Designing an antibody against a Poales BPM/SPOP BACK domain

The target was a BPM/SPOP BACK domain-containing protein from Poales, possibly just one domain of it.

Target sequence: MDDGEEAAAVMAQYLLVAADRYGMERLKKVCEDVLFRHVVVATAATSLALAEQHDCPELKDAILRFVTSPARLKAVMASDGYEHLITSFPSIATEILAMLAAQLST

Starting antibody Fv, numbered sequentially along each chain: VH: QVHLQQSGAELMKPGASVKISCKATGYDLSFAYMEWVKQRPGHGLEWLGEIDPDDGHTHYNEKFKGKATFTTDTSSNTAYMQLSSLTSEDSAVYYCSRSDGMRPFAYWGQGTSVTVSS VL: DIVMTQATPSIPVTPGESVSISCRSNKSFNDRRALHRIYWFLQRPGQSPRLLIFRLSERASGVPDRFSGSGSGTAFTLRISRVEAADVGIYFCLQGFFYPHTFGAGTKLELK

Here is the predicted structure of the unmutated complex.
Amino acid sequence: MDDGEEAAAVMAQYLLVAADRYGMERLKKVCEDVLFRHVVVATAATSLALAEQHDCPELKDAILRFVTSPARLKAVMASDGYEHLITSFPSIATEILAMLAAQLST
Amino acid sequence: QVHLQQSGAELMKPGASVKISCKATGYDLSFAYMEWVKQRPGHGLEWLGEIDPDDGHTHYNEKFKGKATFTTDTSSNTAYMQLSSLTSEDSAVYYCSRSDGMRPFAYWGQGTSVTVSS
Amino acid sequence: DIVMTQATPSIPVTPGESVSISCRSNKSFNDRRALHRIYWFLQRPGQSPRLLIFRLSERASGVPDRFSGSGSGTAFTLRISRVEAADVGIYFCLQGFFYPHTFGAGTKLELK
Repeated sequence: MDDGEEAAAVMAQYLLVAADRYGMERLKKVCEDVLFRHVVVATAATSLALAEQHDCPELKDAILRFVTSPARLKAVMASDGYEHLITSFPSIATEILAMLAAQLST
Repeated sequence: QVHLQQSGAELMKPGASVKISCKATGYDLSFAYMEWVKQRPGHGLEWLGEIDPDDGHTHYNEKFKGKATFTTDTSSNTAYMQLSSLTSEDSAVYYCSRSDGMRPFAYWGQGTSVTVSS
Repeated sequence: DIVMTQATPSIPVTPGESVSISCRSNKSFNDRRALHRIYWFLQRPGQSPRLLIFRLSERASGVPDRFSGSGSGTAFTLRISRVEAADVGIYFCLQGFFYPHTFGAGTKLELK
């Protein structure tokens, strides 16, 4: 686990929430890019929840692609944020299954 | 900023195999697939597939499954594509490409020309 | 597979003109995530492709503001205002959401 990456991801999460709250769309897009650049297994579930909550469809797709790797998905499912993600946004489980199914057809 | 350096041109015989390399240099902290693209004269661009350099997970274009095989070597920061059972239809320029954050296909290798003699 | 159709293979232009290049898909892109994976590239003679537009309408680094992208559903457009001689080459669209990812066949922009 990269402590520097996790700290940067957490800071970007707070900035994303603030940017969305105050309608700062350019800042919101910057925060989305920063958050993706620093995504790690430990923060992926929380970041995915934030992307869903704050209407960040590009970031959501990017994190979904990050977490649907077989090895990463197992680790993300074991992370602290995963249960909260699925409880708060049950449709995410369906979306993960859909992405996994699409990967199998290729 | 990432730079992608591909191996040099190859002149090959039908039925042989060739392995193309794509070495990444520069700083890149973000997750990104390495993409492979084929270009034949007059046929435009075809996506061959992608590989996740972290765990080796791949998505192949079904049209090229069995023809192309992707691998990575993280110690040298190099991605590879092997083309097997070469025919004249494999004569093309092959590109590797990577994203810059959420900006996909932002970096392209210089291309590797493969010519299969008939 | 998603087919991306660039119906016009070549467009002759005079520098200073504005031009639009069309790309149509055989499947509607209703999902905003799918729209955000519509890309445009320029390939000049002897060069690698260069990313011009990503996220349907966002310019890549170093791309002048006279390039713009738009579209919805099945129809996508790259607009180039005040065409310059350096803009000649082949323009490709790409959808990068559905597997396999697919390019249009290209539209060549050439001087009259």

All structures and binding effects here are computed predictions, not experimental findings.

1. Bearing heavy M102->I/light R33->V, the binder was predicted to bind far less strongly than the starting design. In CDR-H3, methionine had nestled among target E32, F36, E58, L59 and A62. The shorter, branched isoleucine reached only F36 and E58. In CDR-L1, valine gave up a salt bridge to target E95, and the pose shifted.

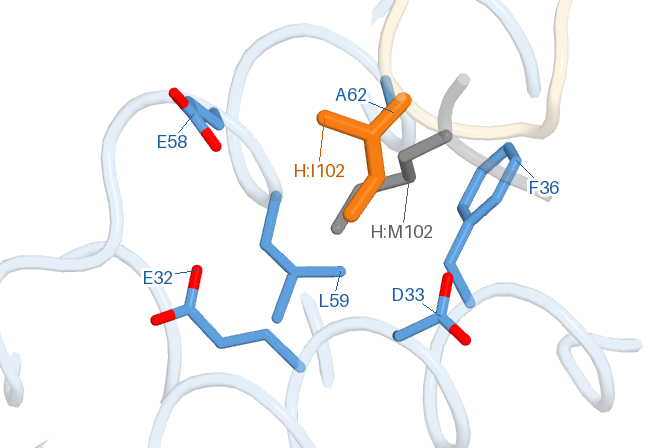
Heavy M102->I near target F36, E58 and A62, with the old side chain gray, the new one orange and target residues blue. These views use one predicted model apiece and draw its polar contacts as dashes; the text follows the consensus of the predictions, so the two can differ.

2. In silico, the heavy L29->F/light R37->Y variant's affinity improved over the starting design, making it the current lead. The CDR-H1 phenylalanine rested against target R37, which leucine had only grazed. The CDR-L1 tyrosine traded a salt bridge with target D61 for packing on M99. Removing a positive charge beside target R65 may have helped, as R65 now paired with heavy E35 and E50.

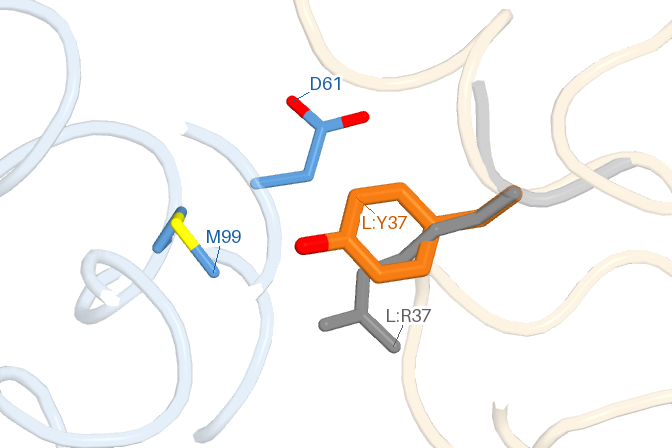
Light R37->Y near target D61 and M99, with the old binder overlaid on the new pose.

3. Heavy H57->N/light R33->L was predicted to be about equivalent to the current lead, which stayed. Asparagine in CDR-H2 loosened contact with target P70. Leucine lay against target E95 and M99, losing arginine's salt bridges to D61 and E95 but also its proximity to positively charged K60. These effects may have offset each other.

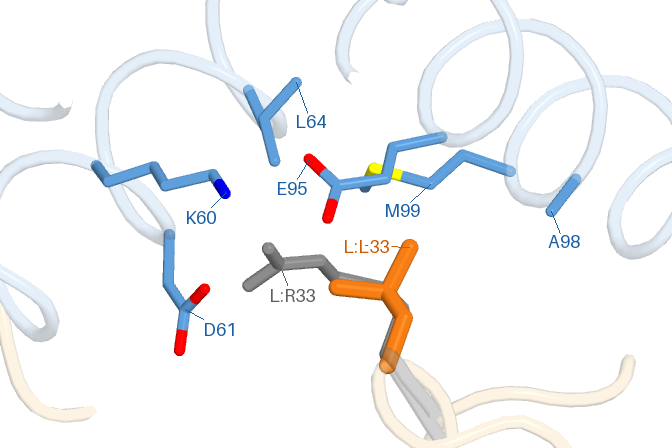
Light R33->L near target K60, D61, E95 and M99.

4. The computed outcome for heavy D54->E/heavy M102->L/light R33->E/light Y37->R was a large loss against the current lead. No reliable pose emerged, so the cause was unclear. The replaced residues had supplied a salt bridge to target R72, the methionine's packing and contacts around M99. Light E33 also put a negative charge where arginine had paired with acidic target residues.

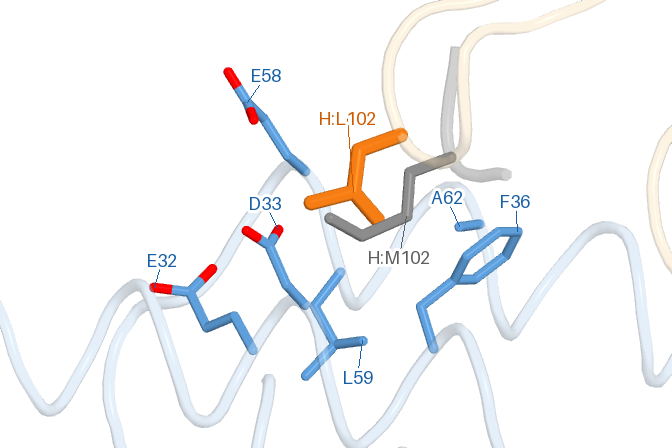
Heavy M102->L with target E32, F36, L59 and A62.

5. Per the model, light R33->K/light Y99->S probably lowered affinity. Lysine kept the salt bridge to target E95 but lost D61 and M99. In CDR-L3, serine preserved the backbone hydrogen bond to target A102 and contact with Q103, though presumably with less surface than a tyrosine ring.

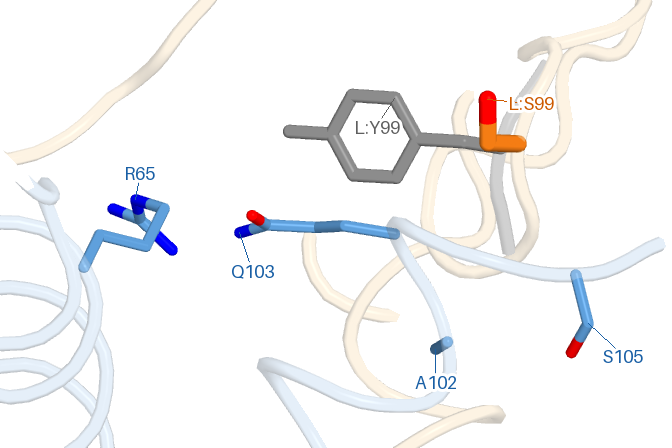
Light Y99->S near target A102 and Q103.

6. With heavy H57->D/light R33->V, the binder was expected to bind far more weakly. Aspartate only skimmed target P70, and valine met E95 and M99 without salt bridges. These contacts resembled those of variant 3 and did not explain the gap. Valine's shorter reach or the extra negative charge in an already acidic CDR-H2 could have mattered.

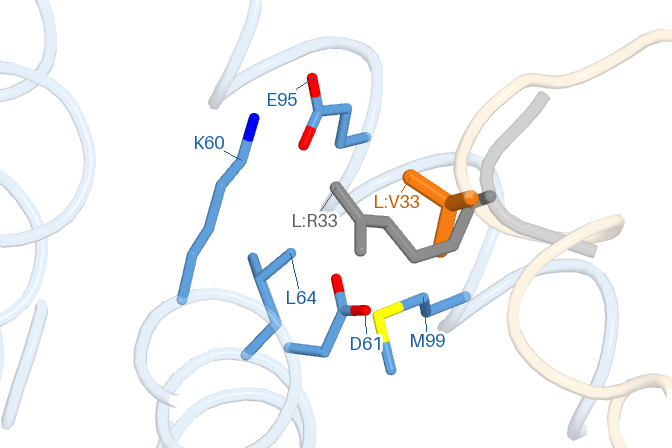
Light R33->V near target D61, E95 and M99.

7. In silico, affinity fell far below the current lead with heavy Y27->L/heavy D54->E/heavy G101->D/light R55->L. The model found no dependable pose. Previously, heavy Y27 had touched target R37, heavy D54 had paired with R72, and light R55 had rested on P57. Replacing the glycine might also have strained CDR-H3.

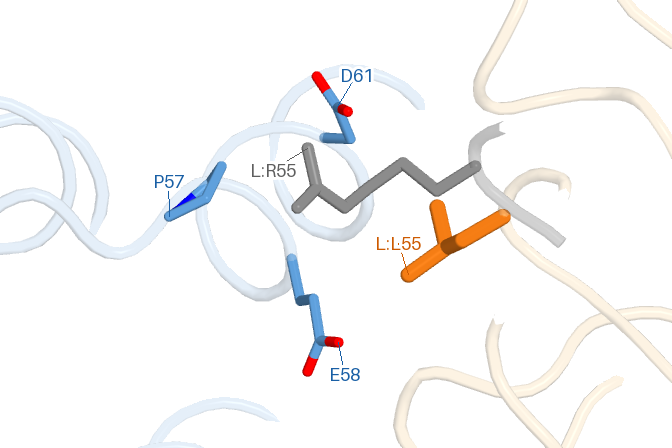
Light R55->L with target P57, E58 and D61.

8. Heavy M102->R/light R55->L came out far weaker than the current lead in the prediction, again without a trustworthy pose. Arginine brought a charge to a position that had packed against the target's hydrophobic F36, L59 and A62. That was a plausible mismatch, though the CDR-L2 leucine could also have contributed.

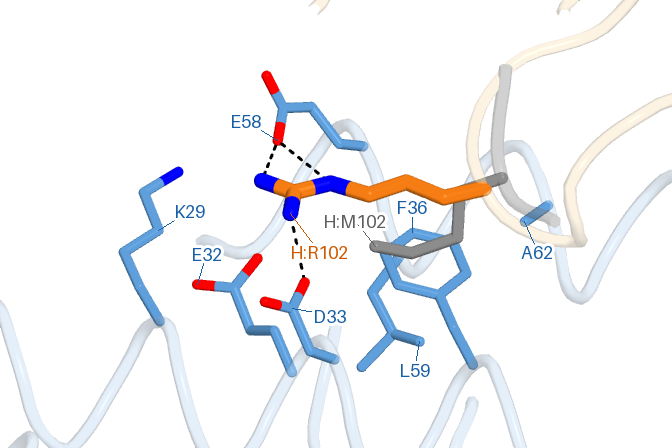
Heavy M102->R with target D33, F36, L59 and A62.

9. The modelled outcome for heavy P53->L/light H36->R was a gain, and this variant became the current lead. In CDR-L1, histidine had hydrogen-bonded to target D61. The longer, charged arginine formed salt bridges with both D61 and E95, despite nearby K60. Heavy position 53 made no lasting target contact before or after, but may have reshaped CDR-H2, where heavy D55 now engaged target S69 and R72.

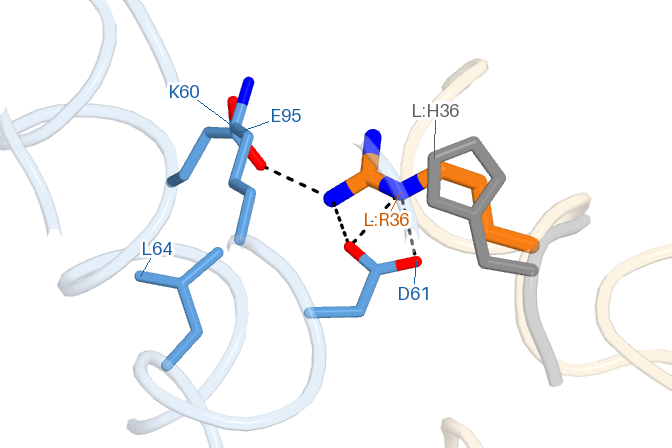
Light H36->R near target K60, D61 and E95.

10. According to the model, heavy F31->M/light R33->Y/light F98->Q/light Y99->V probably weakened binding. Phenylalanine in CDR-H1 had touched target F36, R65, F66 and R72, while methionine kept only F66. The light chain changes largely preserved their contacts, and glutamine added hydrogen bonds to the target backbone at A102 and L104. The lost ring at heavy 31 was therefore a likely suspect.

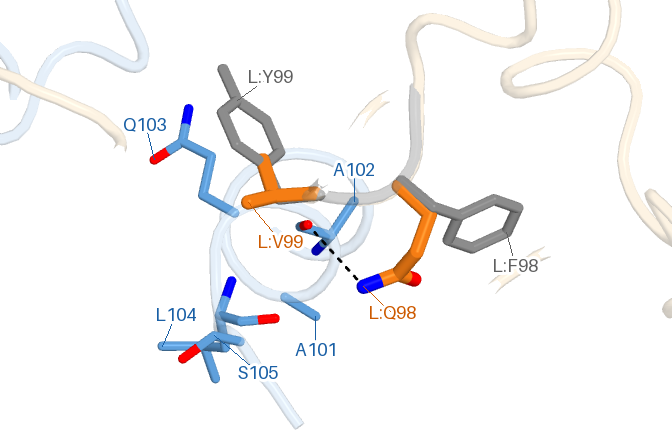
Light Y99->V/light F98->Q near target A102, Q103 and L104.

11. Carrying heavy F31->Y/light F97->L, the binder was predicted to bind less strongly. Tyrosine kept much of the aromatic packing and hydrogen-bonded to target R72, but left R65. In CDR-L3, leucine lost the phenylalanine's hold on target A98, M99 and A102, a hydrophobic helix face suited to a broad ring. The pose also shifted.

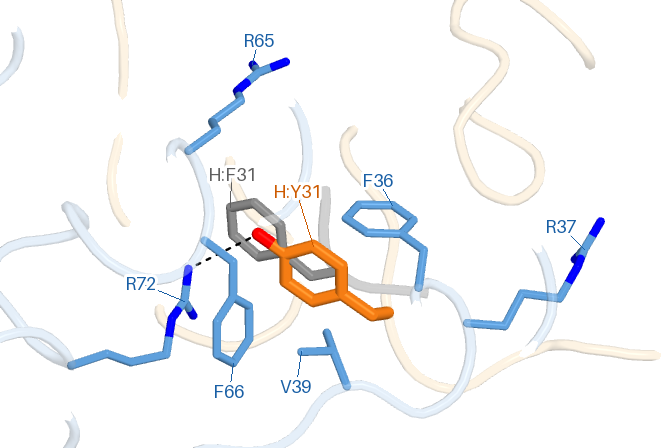
Heavy F31->Y near target F36, R65, F66 and R72.

12. The computed affinity of the heavy M102->R/light R55->Y variant declined sharply. In a shifted pose, arginine paired with target D33 but sat near positively charged K29 and lost contact with L59 and A62. Tyrosine leaned on target E58, giving up P57 and a salt bridge to D61. The new ion pair apparently could not cover these losses.

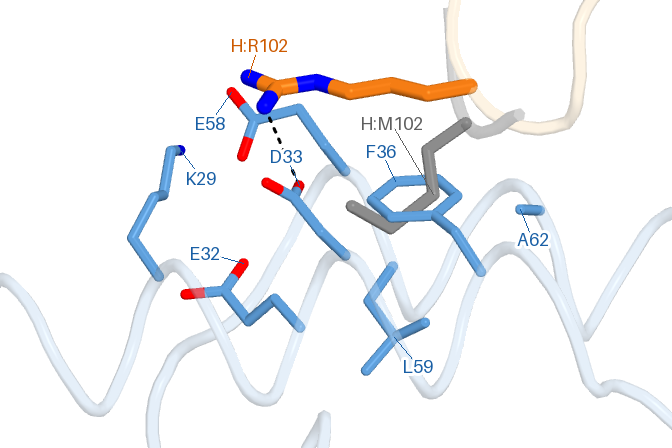
Heavy M102->R near target K29, D33 and F36.

13. Light F54->N/light R55->M was roughly equivalent in the model, and the current lead stayed. The framework asparagine drew away from target E58, while methionine lay along both P57 and E58. The salt bridge to target D61 thus seemed dispensable, at least with a long, flexible replacement.

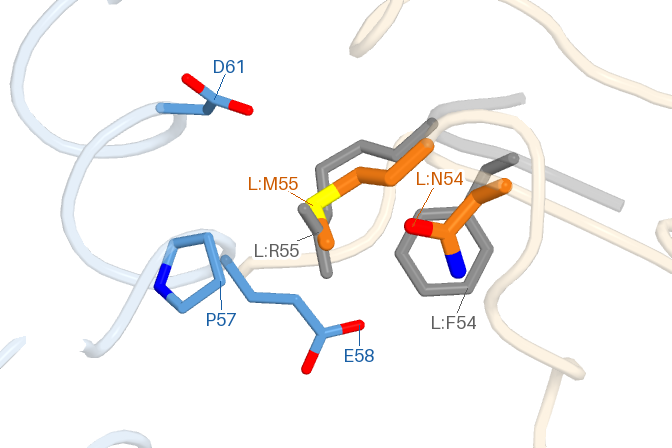
Light R55->M/light F54->N near target P57, E58 and D61.

14. The predicted outcome for heavy E50->H/heavy H57->N/light R33->L/light F98->Y was a gain, giving a new current lead. Leucine packed against target E95 and M99, where arginine had touched E95 and A98. Heavy H50 made no steady contact, and heavy N57 and light Y98 only brushed target P70 and A102, respectively. Target R65 gained hydrogen bonds to light Y37 and the heavy M102 backbone, plus packing from heavy P104. Since the asparagine and leucine had been neutral together in variant 3, the benefit probably depended on the other changes or the newer background.

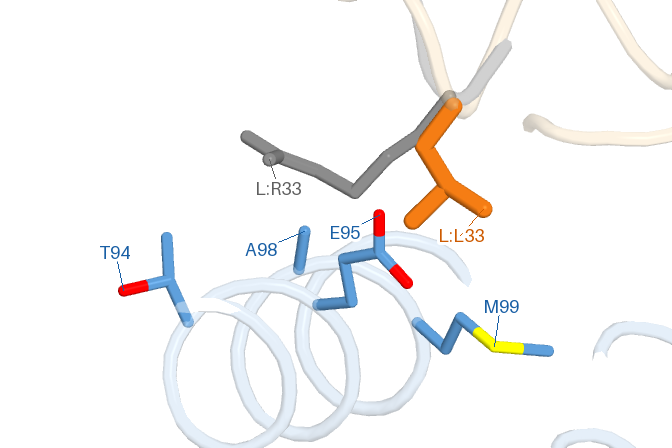
Light R33->L near target E95, A98 and M99.

15. Per the model, heavy F31->V/light R55->Y probably lowered affinity a great deal. Valine still touched target F36 and F66 but fell short of R65 and R72, whose flat charged groups can stack on a ring. Tyrosine again lost target P57 and the D61 salt bridge.

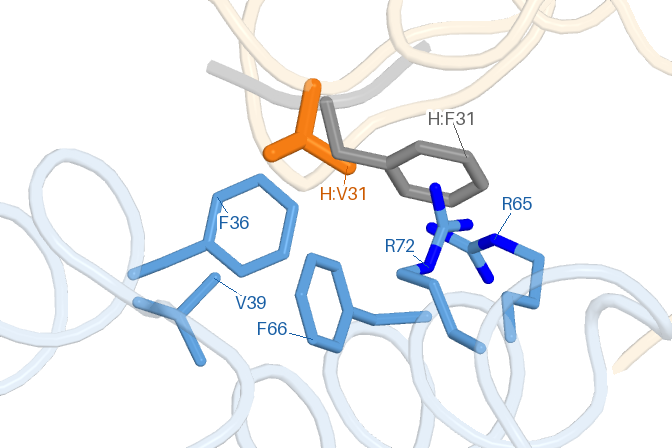
Heavy F31->V near target F36, R65, F66 and R72.

16. Bearing heavy F31->D/heavy R103->Y, the binder was predicted to bind far less strongly. Aspartate, small and charged, scarcely met the target's aromatic F36 and F66. In CDR-H3, tyrosine gave up arginine's salt bridge to target E58, and the hydrogen bonds to target R65 disappeared too.

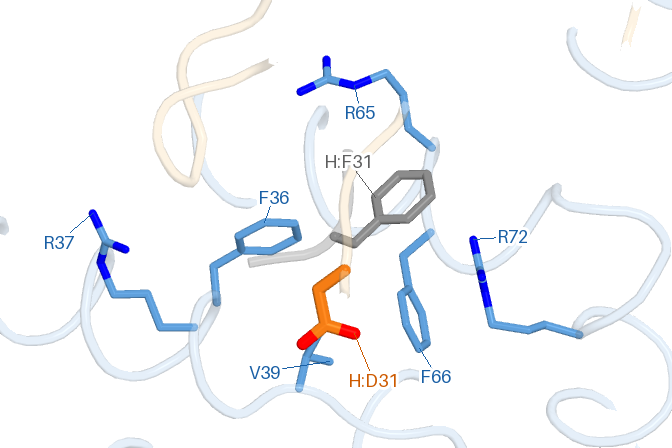
Heavy F31->D near target F36, R37, F66 and R72.

The best design overall was variant 14, predicted to bind far better than the start, with a confidently modelled interface. It carried heavy L29->F/E50->H/P53->L/H57->N and light R33->L/H36->R/R37->Y/F98->Y.

Final sequence: VH: QVHLQQSGAELMKPGASVKISCKATGYDFSFAYMEWVKQRPGHGLEWLGHIDLDDGNTHYNEKFKGKATFTTDTSSNTAYMQLSSLTSEDSAVYYCSRSDGMRPFAYWGQGTSVTVSS VL: DIVMTQATPSIPVTPGESVSISCRSNKSFNDRLALRYIYWFLQRPGQSPRLLIFRLSERASGVPDRFSGSGSGTAFTLRISRVEAADVGIYFCLQGFYYPHTFGAGTKLELK

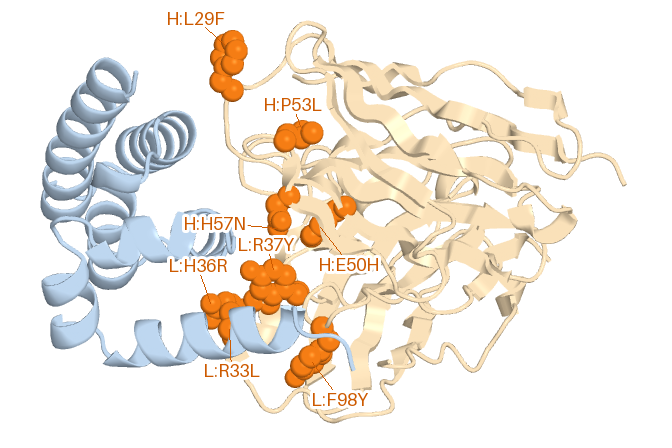
The whole final complex, with the target pale blue, the binder pale orange and side chains that differ from the start as orange spheres.

Because changes always came in groups, the lessons for individual positions are inferences. The predictions favor a hydrophobic center: a long, unbranched methionine at heavy 102 against target F36, L59 and A62, and phenylalanine at heavy 31 against F36, R65, F66 and R72. Along the target helix from E95 to Q103, they favor phenylalanine at light 97, tyrosine at light 99 and, in the final setting, leucine at light 33.

Around that center, they favor complementary charges: arginine at light 36 for target D61 and E95, arginine at heavy 103 for target E58, and aspartates at heavy 52 and 55 for target R72. Beside target R65, a neutral tyrosine at light 37 appears preferable to arginine.

The predictions argue against replacing heavy M102 or F31, shrinking light F97, using valine at light 33, or putting leucine or tyrosine at light 55, where arginine or methionine appeared acceptable.